Biochemist: The target is a CsgH-like domain-containing protein from Rhodopseudomonas. The site is a sheet of strands where lysines and arginines lie among aspartates and small alanines. How does an antibody Fv complement such mixed chemistry?

The target sequence is: MAVDQVPPVVQCEVEAAVSGGHVTLQGVITAVRDGAGSYKLAVDKAGAAGTSRIKQAGAFTAIAEQRVTVGNVVLDYSSANRYAARLDVSFGSVTIQCNLDPETVK

The starting Fv is: VH: QVQLQESGPGLVKPSQTLSLTCSFSGFSLFSFFQAIGWIRQPSGKGLEWLAYINFFDLIQYNPSLKSRLTISKDTSKNQVSLKITSVTAADTAVYFCARSDNDVFPYWGQGTLVTVSS VL: DIQMTQSTSSLSASVGDRVTITCRASQRILEFLAWYQQKPGKAVKLLIYYKNSSASGVPSRFSGSGSGTDYTLTISSLQQEDFATYFCQQYAGQKLTFGQGTKLEIK

Computed backbone of the complex, before any changes:
């Protein structure tokens, strides 16, 4: 059964970019209409080089069907480390969450 | 089904080390955001978070107690252990093992009383 | 450190009442707030997280609200099984901290 007849009011993902010995993790939010919302981003790093947990949260303003970038977590990159992230988004009365699995940032 | 069971000594003398073990089942610690932690409650008082550890050895300690705490895990036995050094009467409490999901605790054990007394 | 204050230590109410329990944080916590229920000799139960999201299996009569530093738990129609102690918890800071608790008693 497909549930694609009604697009979700808001969607999210976490993007990771590796460059220059660092990984940058950010949330990406797309909403079907203009509006205000809030987010929280939690990023974990674990490995031989140590462990870190970073939490960021704030408000955002969406323009309909335009990508909104939230958060900015920059960590030292090593292929021996594991990185995970969870993004929680509130937009109007809707809340959603999305994850970045450790395998994506290897 | 998620289950958590605390095991502790019941009675500990001042200045000694308190050791606690949590045995868990019904889930695994493979997510970075899932951890096993310890929370205590002195009689008639509020809750105090102590520490947690996940499968990836991400450890967080209550910074007010960090110098006295050691948390460790044995995944082959599904156990998490906590040690508290140099105990005093202020460490008398019910000690709960709990699963953390993103810093909130949806699953708790029944708790085990530890009394610090001469 | 972020301190959580529940200014009311005990509260008397009757079955059917609407009850509000408050919690104040010493600084803004960006809605990283949870509520728990504790009954004597029983495991603690998570009710609400992220200010107003219900945990699994929690009756709809429990709701959360608030922003900034001031948060509330509301029980819209109190039931016999709701007499318990209620704790708030913040998870915005590195140190996870709980309020002192509010005991809800039968009037």
């Amino acid at each position: 059964m497909a549930v694609d007849q009604v697009p979700p009011v808001v969607q999210c993902e976490v993007e990771a970019a590796v460059s220059g010995g660092h990984v940058t993790l950010q949330g990406v939010i797309t909403a079907v209409r203009d509006g205000a919302g809030s987010y929280k981003l939690a990023v974990d790093k674990a490995g031989a080089a140590g462990t870190s947990r970073i939490k960021q949260a704030g408000a955002f303003t969406a323009i309909a069907e335009q990508r909104v970038t939230v958060g900015n977590v920059v960590l030292d990159y090593s292929s021996a480390n594991r990185y995970a992230a969870r993004l929680d988004v509130s937009f109007g009365s809707v809340t959603i969450q999305c994850n970045l699995d450790p395998e994506t940032v290897k | 089904q998620v289950q958590l069971q605390e095991s502790g000594p019941g009675l500990v003398k001042p200045s000694q080390t308190l050791s606690l073990t949590c045995s868990f089942s019904g889930f695994s610690l493979f997510s970075f955001f899932q951890a096993i932690g310890w929370i205590r409650q002195p009689s008639g008082k509020g809750l105090e978070w102590l520490a947690y550890i996940n499968f990836f050895d991400l450890i967080q300690y209550n910074p007010s107690l960090k110098s006295r705490l050691t948390i460790s895990k044995d995944t082959s036995k599904n156990q998490v252990s906590l040690k508290i050094t140099s105990v005093t009467a202020a460490d008398t409490a019910v000690y709960f093992c709990a699963r953390s999901d993103n810093d909130v605790f949806p699953y708790w054990g029944q708790g085990t009383l530890v009394t610090v007394s001469s | 450190d972020i301190q959580m204050t529940q200014s009311t230590s005990s509260l008397s109410a009757s079955v059917g009442d609407r009850v509000t329990i408050t919690c104040r944080a010493s600084q803004r916590i960006l809605e990283f707030l949870a509520w728990y229920q504790q009954k004597p000799g029983k495991a603690v139960k998570l009710l609400i997280y992220y200010k107003n999201s219900s945990a699994s299996g929690v009756p709809s009569r429990f709701s959360g609200s608030g922003s900034g530093t001031d948060y509330t738990l509301t029980i819209s129609s109190l039931q016999q099984e709701d007499f318990a102690t209620y704790f708030c918890q913040q998870y915005a800071g590195q140190k996870l901290t709980f309020g002192q608790g509010t005991k809800l008693e039968i009037k």

Structural biologist: Every structure and binding outcome here comes from a predictive model, not from measurement. Numbering is sequential along each chain, and I call the binder's residues heavy or light.

Biochemist: How would heavy Asp103Arg change engagement with the target?

Structural biologist: It greatly weakens predicted engagement. Heavy Asp103, in CDR-H3, forms salt bridges with target Arg53 and Lys55, whereas the arginine variant cannot be placed reliably. Attraction presumably turns into repulsion. The starting design remains the incumbent, the one each new design builds on and is compared with.

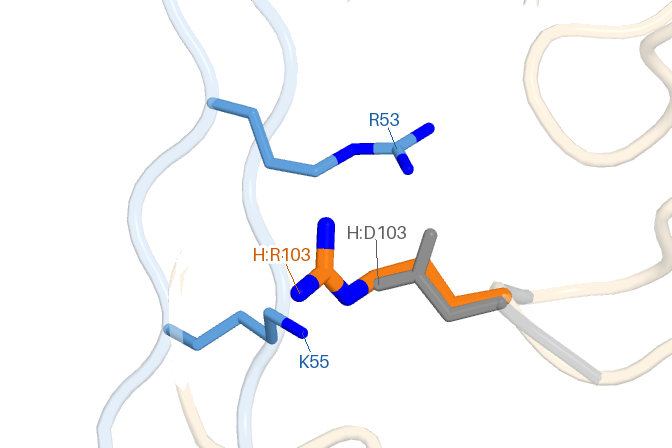
Heavy Asp103Arg is laid onto the earlier pose near target Arg53 and Lys55, with the old side chain gray, the new one orange and target residues blue. Each close-up shows one of several predicted models, with close polar atoms joined by dashes; a bond that most other predictions lack is treated as absent in the text.

Biochemist: Does light Glu31Lys reduce affinity?

Structural biologist: Yes, predicted affinity falls sharply. This CDR-L1 glutamate only grazes target Ser38, yet with lysine there is no convincing binding mode. That contact doesn't explain the loss, though added positive charge may be unwelcome near so many basic residues.

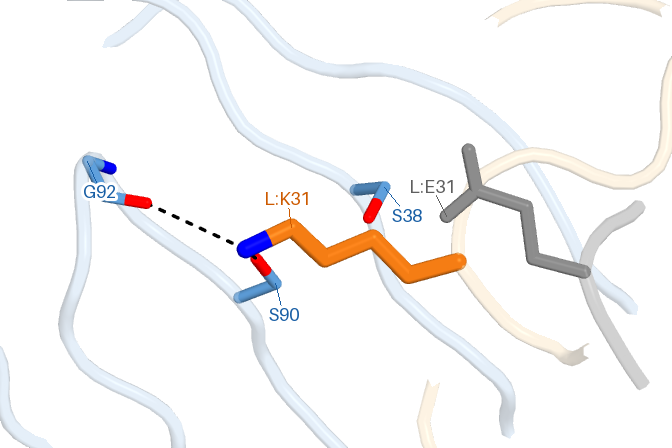
Light Glu31Lys is shown with target Ser38, Ser90 and Gly92.

Biochemist: After heavy Phe33Ile and light Leu30Met, does the Fv bind more or less avidly?

Structural biologist: Far less avidly, the model suggests. Heavy Phe33 in CDR-H1 rests on target Ala84, Ala85 and Arg86, and light Leu30 in CDR-L1 on target Ala57. The variant's placement is uncertain. Isoleucine may cover the alanines less well than a flat ring, but either mutation could be responsible.

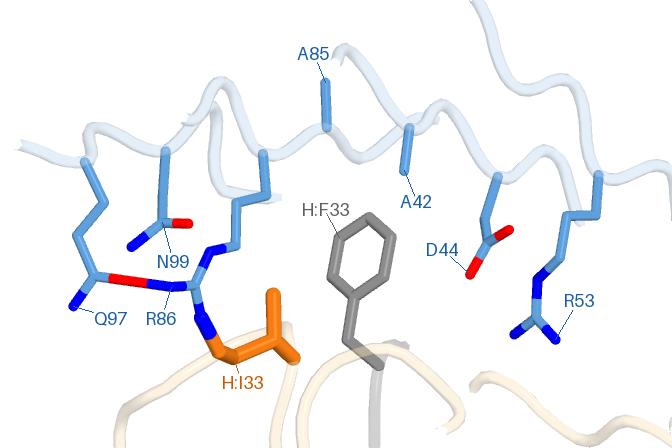
Heavy Phe33Ile is shown with target residues including Ala42, Ala85 and Arg86.

Biochemist: Is heavy Phe56Leu a poorer binder than the incumbent?

Structural biologist: No, it is predicted to be about equivalent, so the incumbent stays. In CDR-H2, phenylalanine lies against target Arg82, while leucine meets target Ala46 instead. Light Tyr91 also loses its backbone hydrogen bond to target Lys55. The ring looks dispensable.

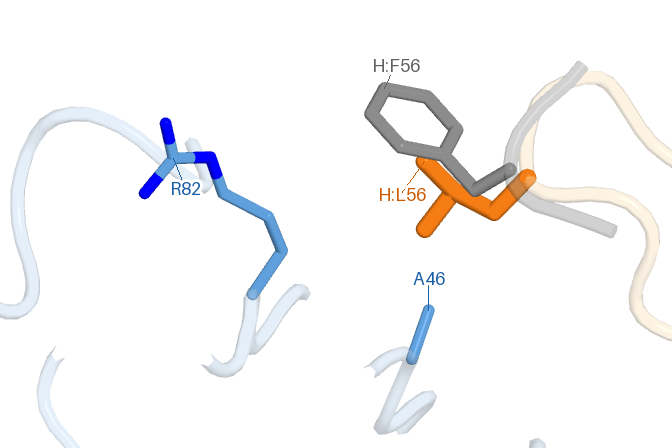
Heavy Phe56Leu is shown with target Ala46 and Arg82.

Biochemist: Which direction does binding move with heavy Asn102Met, light Phe32Tyr and light Tyr50Arg?

Structural biologist: Downward, in the prediction. Heavy Asn102 in CDR-H3 contacts target Arg86. Light Phe32 in CDR-L1 and light Tyr50 in CDR-L2 both lean on target Lys40. No dependable pose emerges afterward. Arginine near that lysine is a plausible liability, but the three effects can't be separated.

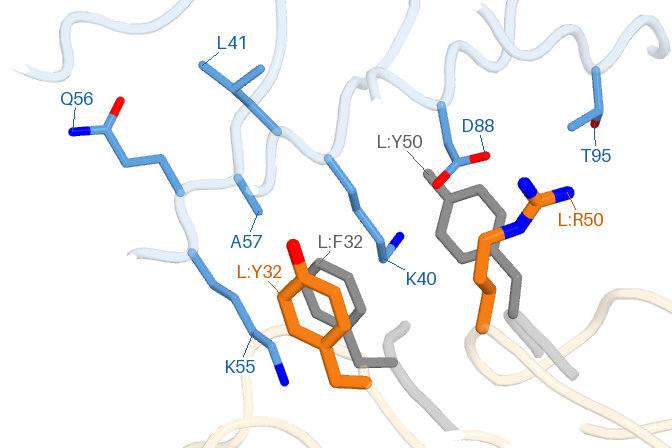
Light Tyr50Arg and Phe32Tyr are shown with target residues including Lys40, Ala57 and Asp88.

Biochemist: Tell me whether light Leu30Tyr raises binding.

Structural biologist: It does in the model, and this becomes the incumbent. Leucine reaches only target Ala57, whereas tyrosine spans Ala57, Gly58 and Ala59. Such small residues leave the strand exposed, which probably suits a broad ring. Light Phe32 also gains contact with target Asp88, although light Tyr91 loses its backbone hydrogen bond to target Lys55.

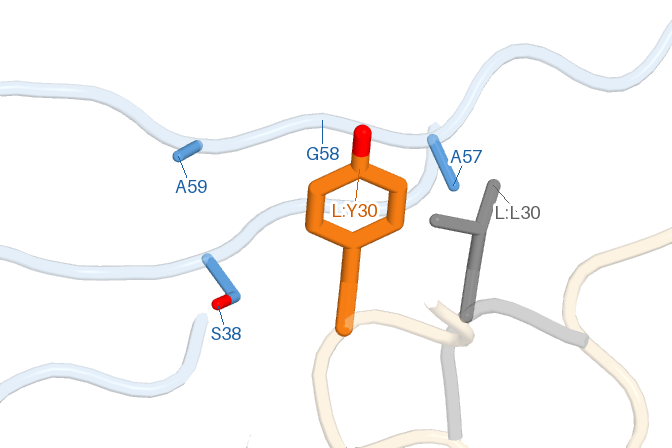
Light Leu30Tyr is shown with target Ser38, Ala57, Gly58 and Ala59.

Biochemist: How would heavy Asp57Thr, heavy Leu58Lys and light Gln94Ile change engagement?

Structural biologist: They weaken modelled engagement severely. In CDR-H2, heavy Asp57 brushes target Thr51, and heavy Leu58 sits against target Asp44, Thr51 and Arg53. Light Gln94 in CDR-L3 hydrogen-bonds to the target backbone at Arg53 and Lys55. The variant has no trustworthy pose. Isoleucine lacks glutamine's amide, and both heavy mutations make the Fv more positive, so any could contribute.

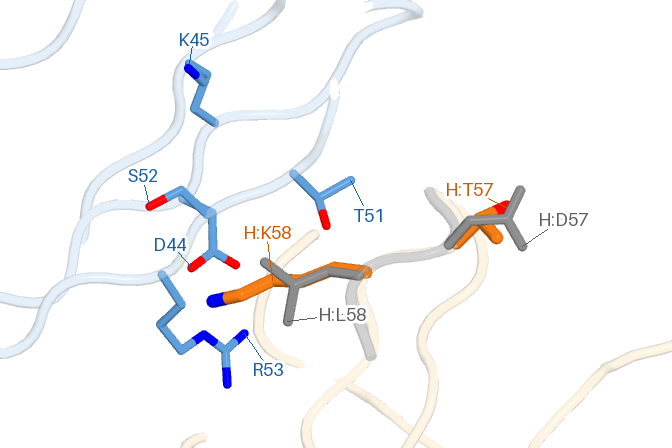
Heavy Leu58Lys and Asp57Thr are laid onto the earlier pose near target Asp44, Thr51 and Arg53.

Biochemist: Do heavy Leu58Ile and light Phe32Trp reduce affinity?

Structural biologist: No, computed affinity increases, and both carry forward. Heavy Ile58 keeps leucine's partners and adds target Ala46. Light Trp32 retains target Tyr39, Lys40 and Asp88, adds Ser38, and hydrogen-bonds to the Tyr39 backbone, as an indole can and a phenyl ring cannot. Light Tyr50 trades packing against target Asp88 for a hydrogen bond to Ser90. Neither mutation can take the credit alone.

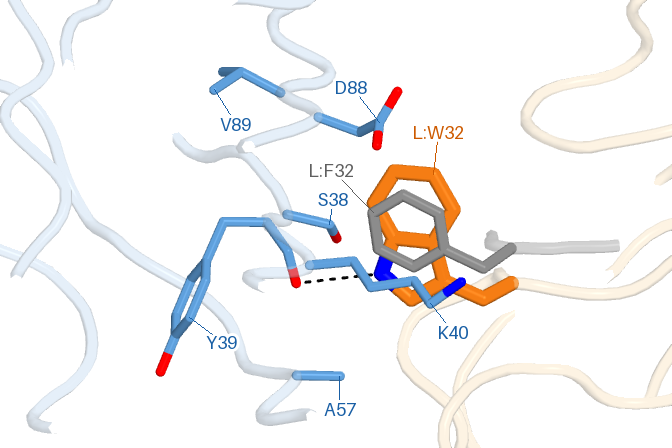
Light Phe32Trp is shown with target residues including Ser38, Tyr39, Lys40 and Asp88.

Biochemist: After heavy Asn102Ser, light Trp32Phe and light Lys51Ala, is binding more or less avid?

Structural biologist: Apparently neither; predicted binding is about unchanged, and the incumbent stays. Heavy Ser102 still touches target Arg86 and hydrogen-bonds to it instead of Asp88. Light Phe32 keeps the packing but loses the backbone bond. Light position 51, in CDR-L2, has no lasting contact either way. Light Tyr50 switches its hydrogen bond from target Ser90 to Asp88, and light Glu31 gains one to target Ser38, so gains may offset losses.

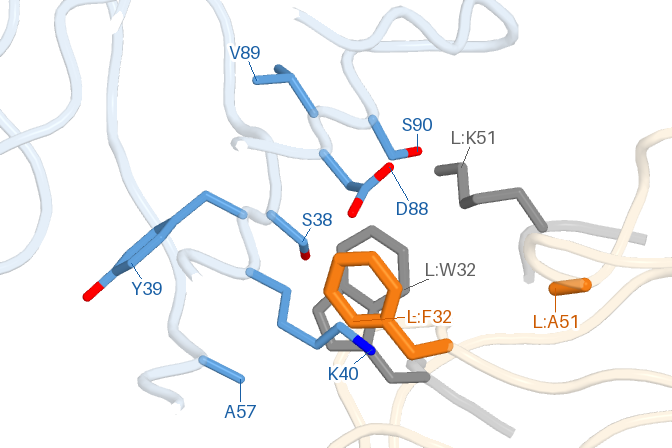
Light Trp32Phe and Lys51Ala are shown with target residues including Tyr39, Lys40 and Ser90.

Biochemist: Is the design with heavy Ile58Arg and Asn102Gln a poorer binder than the incumbent?

Structural biologist: Yes, it is predicted to be much poorer. Heavy Ile58 nestles against target Asp44, Ala46, Thr51 and Arg53, and heavy Asn102 hydrogen-bonds to target Asp88. The new contacts can't be read with confidence. I suspect arginine sits badly beside target Arg53, despite the nearby aspartate, but glutamine may share the blame.

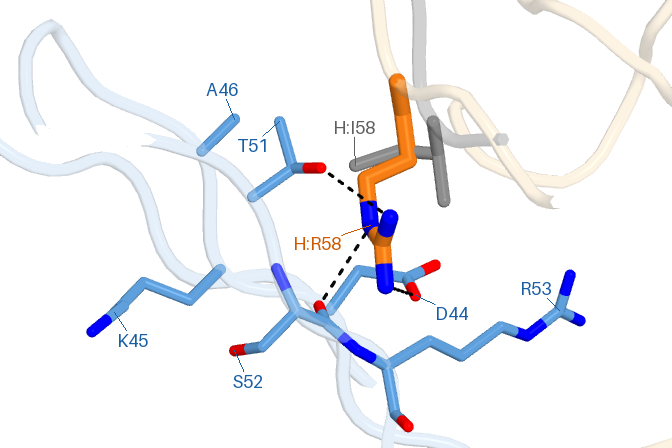
Heavy Ile58Arg is shown with target residues including Asp44, Thr51 and Arg53.

Biochemist: Which way does binding move with heavy Phe56Glu, heavy Asn102Glu and light Tyr50Ile?

Structural biologist: Upward, as modelled, giving a new incumbent. Heavy Glu56 forms a salt bridge with target Arg82, which phenylalanine now only skims. Heavy Glu102 keeps contact with target Arg86 and pairs with Lys40, though it replaces a hydrogen bond to Asp88 with a close like charge. Light Ile50 still lies on target Ser90 and Thr95, without tyrosine's hydrogen bond. The new ion pairs plausibly help, but this design isolates none of them.

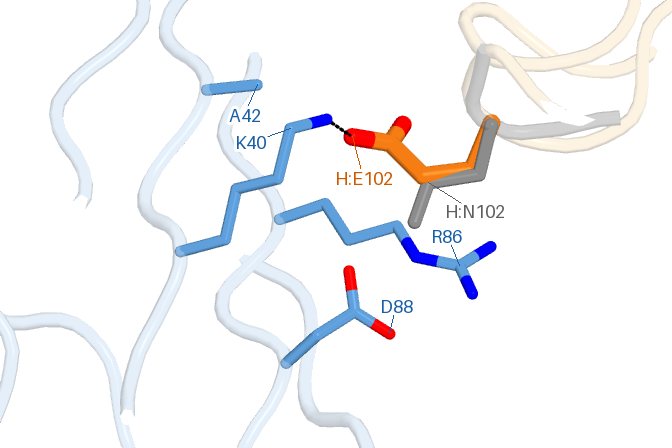
Heavy Asn102Glu is shown with target Lys40, Ala42, Arg86 and Asp88.

Biochemist: Does the reversal, light Ile50Tyr, raise binding?

Structural biologist: It doesn't; it lowers predicted binding greatly. Isoleucine contacts target Ser90 and Thr95, while tyrosine keeps only Thr95. So isoleucine itself matters in this background, and it stays. One lost contact hardly explains so large a drop; perhaps the bulkier ring fits poorly once heavy Glu102 is present.

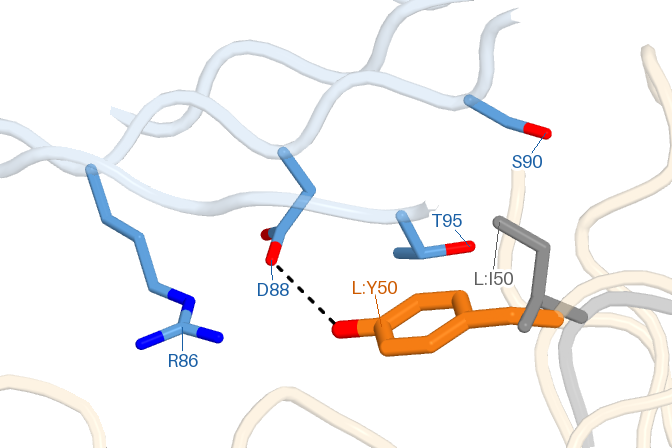
Light Ile50Tyr is shown with target Arg86, Asp88, Ser90 and Thr95.

Biochemist: How would light Ile50Tyr together with heavy Asp103Glu change engagement?

Structural biologist: Predicted engagement is much weaker. Heavy Asp103 now bridges target Lys40 and Lys55, while the longer glutamate pairs with Arg53 and Lys55. Light Tyr50 hydrogen-bonds to target Ser90 but leaves Thr95, and heavy Ile58 loses target Arg53. Since tyrosine alone is so costly, I can say only that glutamate doesn't rescue it.

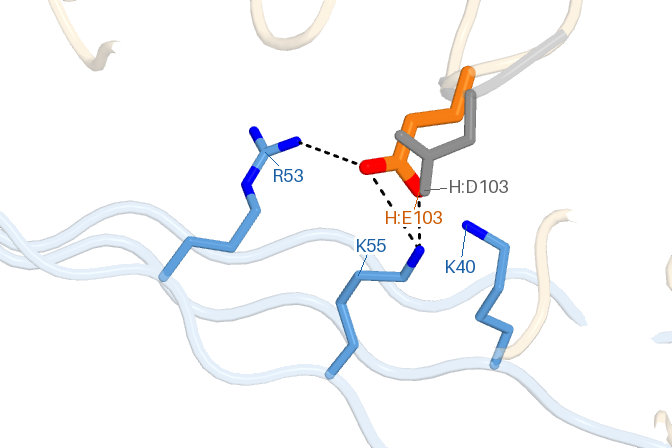
Heavy Asp103Glu is shown with target Lys40, Arg53 and Lys55.

Biochemist: Do heavy Phe32His and light Glu31Arg reduce affinity?

Structural biologist: Yes, expected affinity drops steeply. Heavy Phe32 in CDR-H1 covers target Asp44, Ala84 and Pro102, while light Glu31 makes only glancing contact with target Ser38 and Ser90. The variant finds no clear docking position. The more polar histidine may pack less well, and this again puts a positive charge at light 31, where lysine alone is damaging.

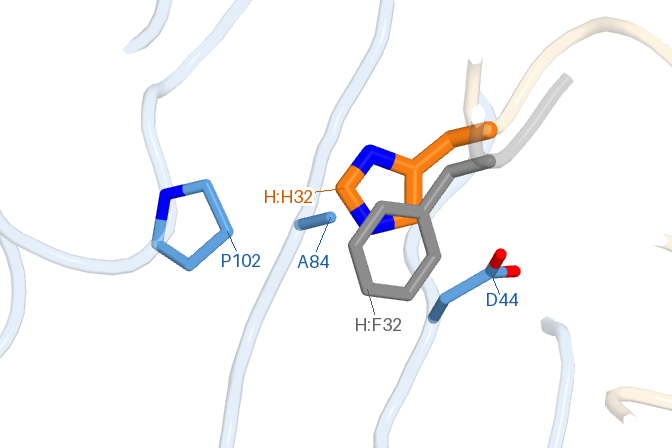
Heavy Phe32His is laid onto the earlier pose near target Asp44, Ala84 and Pro102.

Biochemist: After light Trp32Phe alone, does the Fv bind more or less avidly?

Structural biologist: More avidly, by prediction, and this becomes the incumbent. Phenylalanine keeps target Ser38, Tyr39, Lys40 and Asp88 but gives up Val89 and the Tyr39 backbone bond. Light Lys51 gains a hydrogen bond to the backbone of target Gly92, while light Tyr91 and Gly93 lose interactions with target Lys40 and Lys55, respectively. Those contacts don't readily explain a gain. Given the earlier results, the preferred ring may depend on its neighbours.

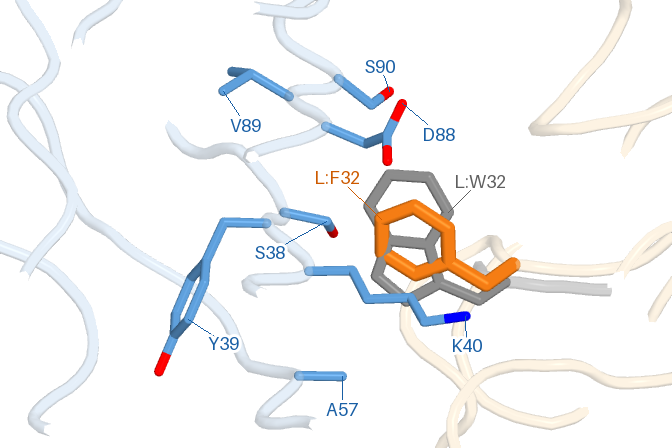
Light Trp32Phe is shown with target residues including Tyr39, Lys40, Asp88 and Val89.

Biochemist: In this background, is heavy Asp103Arg a poorer binder than the incumbent?

Structural biologist: Yes, far poorer in the model. Aspartate pairs with target Lys40 and Lys55, and arginine again leaves the complex poorly defined. The gains elsewhere apparently can't compensate for reversing this charge.

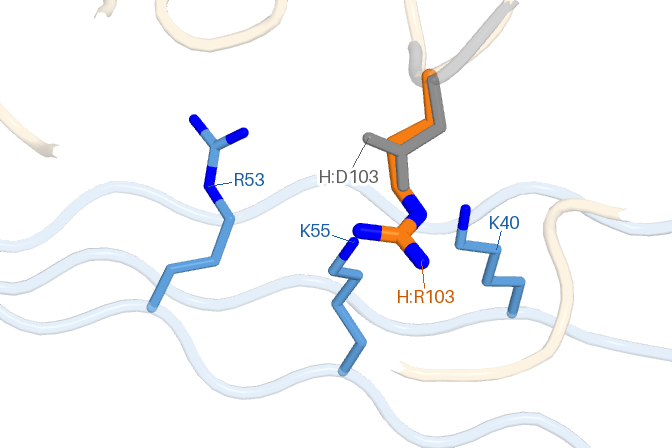
Heavy Asp103Arg is laid onto the earlier pose near target Lys40, Arg53 and Lys55.

Biochemist: Which direction does binding move with heavy Ile58Tyr?

Structural biologist: Downward, as computed, so isoleucine stays. Tyrosine keeps target Asp44 and Thr51 but loses Arg53. Heavy Asp103 gains a salt bridge to that arginine, and light Gly93 a backbone hydrogen bond to target Lys55, without making up the difference. A compact aliphatic side chain probably fits better here.

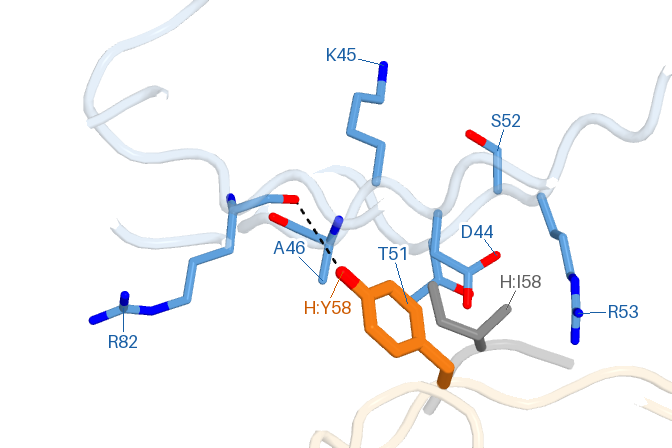
Heavy Ile58Tyr is shown with target residues including Asp44, Thr51 and Arg53.

Biochemist: Which design is best overall?

Structural biologist: The one carrying heavy Phe56Glu, Leu58Ile and Asn102Glu with light Leu30Tyr and Tyr50Ile; light 32 is back to phenylalanine. It is predicted to bind far better than the start, with a confidently modelled interface.

Its sequence is: VH: QVQLQESGPGLVKPSQTLSLTCSFSGFSLFSFFQAIGWIRQPSGKGLEWLAYINFEDIIQYNPSLKSRLTISKDTSKNQVSLKITSVTAADTAVYFCARSDEDVFPYWGQGTLVTVSS VL: DIQMTQSTSSLSASVGDRVTITCRASQRIYEFLAWYQQKPGKAVKLLIYIKNSSASGVPSRFSGSGSGTDYTLTISSLQQEDFATYFCQQYAGQKLTFGQGTKLEIK

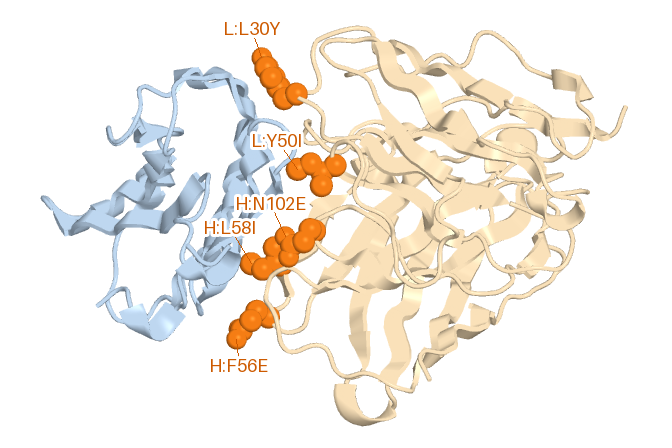
The final complex shows the target in pale blue and the binder in pale orange, with side chains that differ from the start as orange spheres.

Biochemist: So what does this target want from a binder?

Structural biologist: The predictions favor acids facing its basic residues. Heavy Asp103, paired with target Lys40 and Lys55, has the clearest support. Heavy Glu56 and Glu102 finish paired with target Arg82 and Arg86, though their separate contributions are unknown.

Around those charges, the predictions favor rings over small residues: light Tyr30 across target Ala57 to Ala59, and probably heavy Phe32 and Phe33 around target Ala84. Bigger isn't always better, since in the later designs isoleucine beats tyrosine at light 50 and heavy 58, and phenylalanine beats tryptophan at light 32.

Above all, they disfavor added positive charge. Every design introducing lysine or arginine loses predicted binding, with direct evidence at heavy 103 and light 31, and evidence only from combined mutations at heavy 58 and light 50.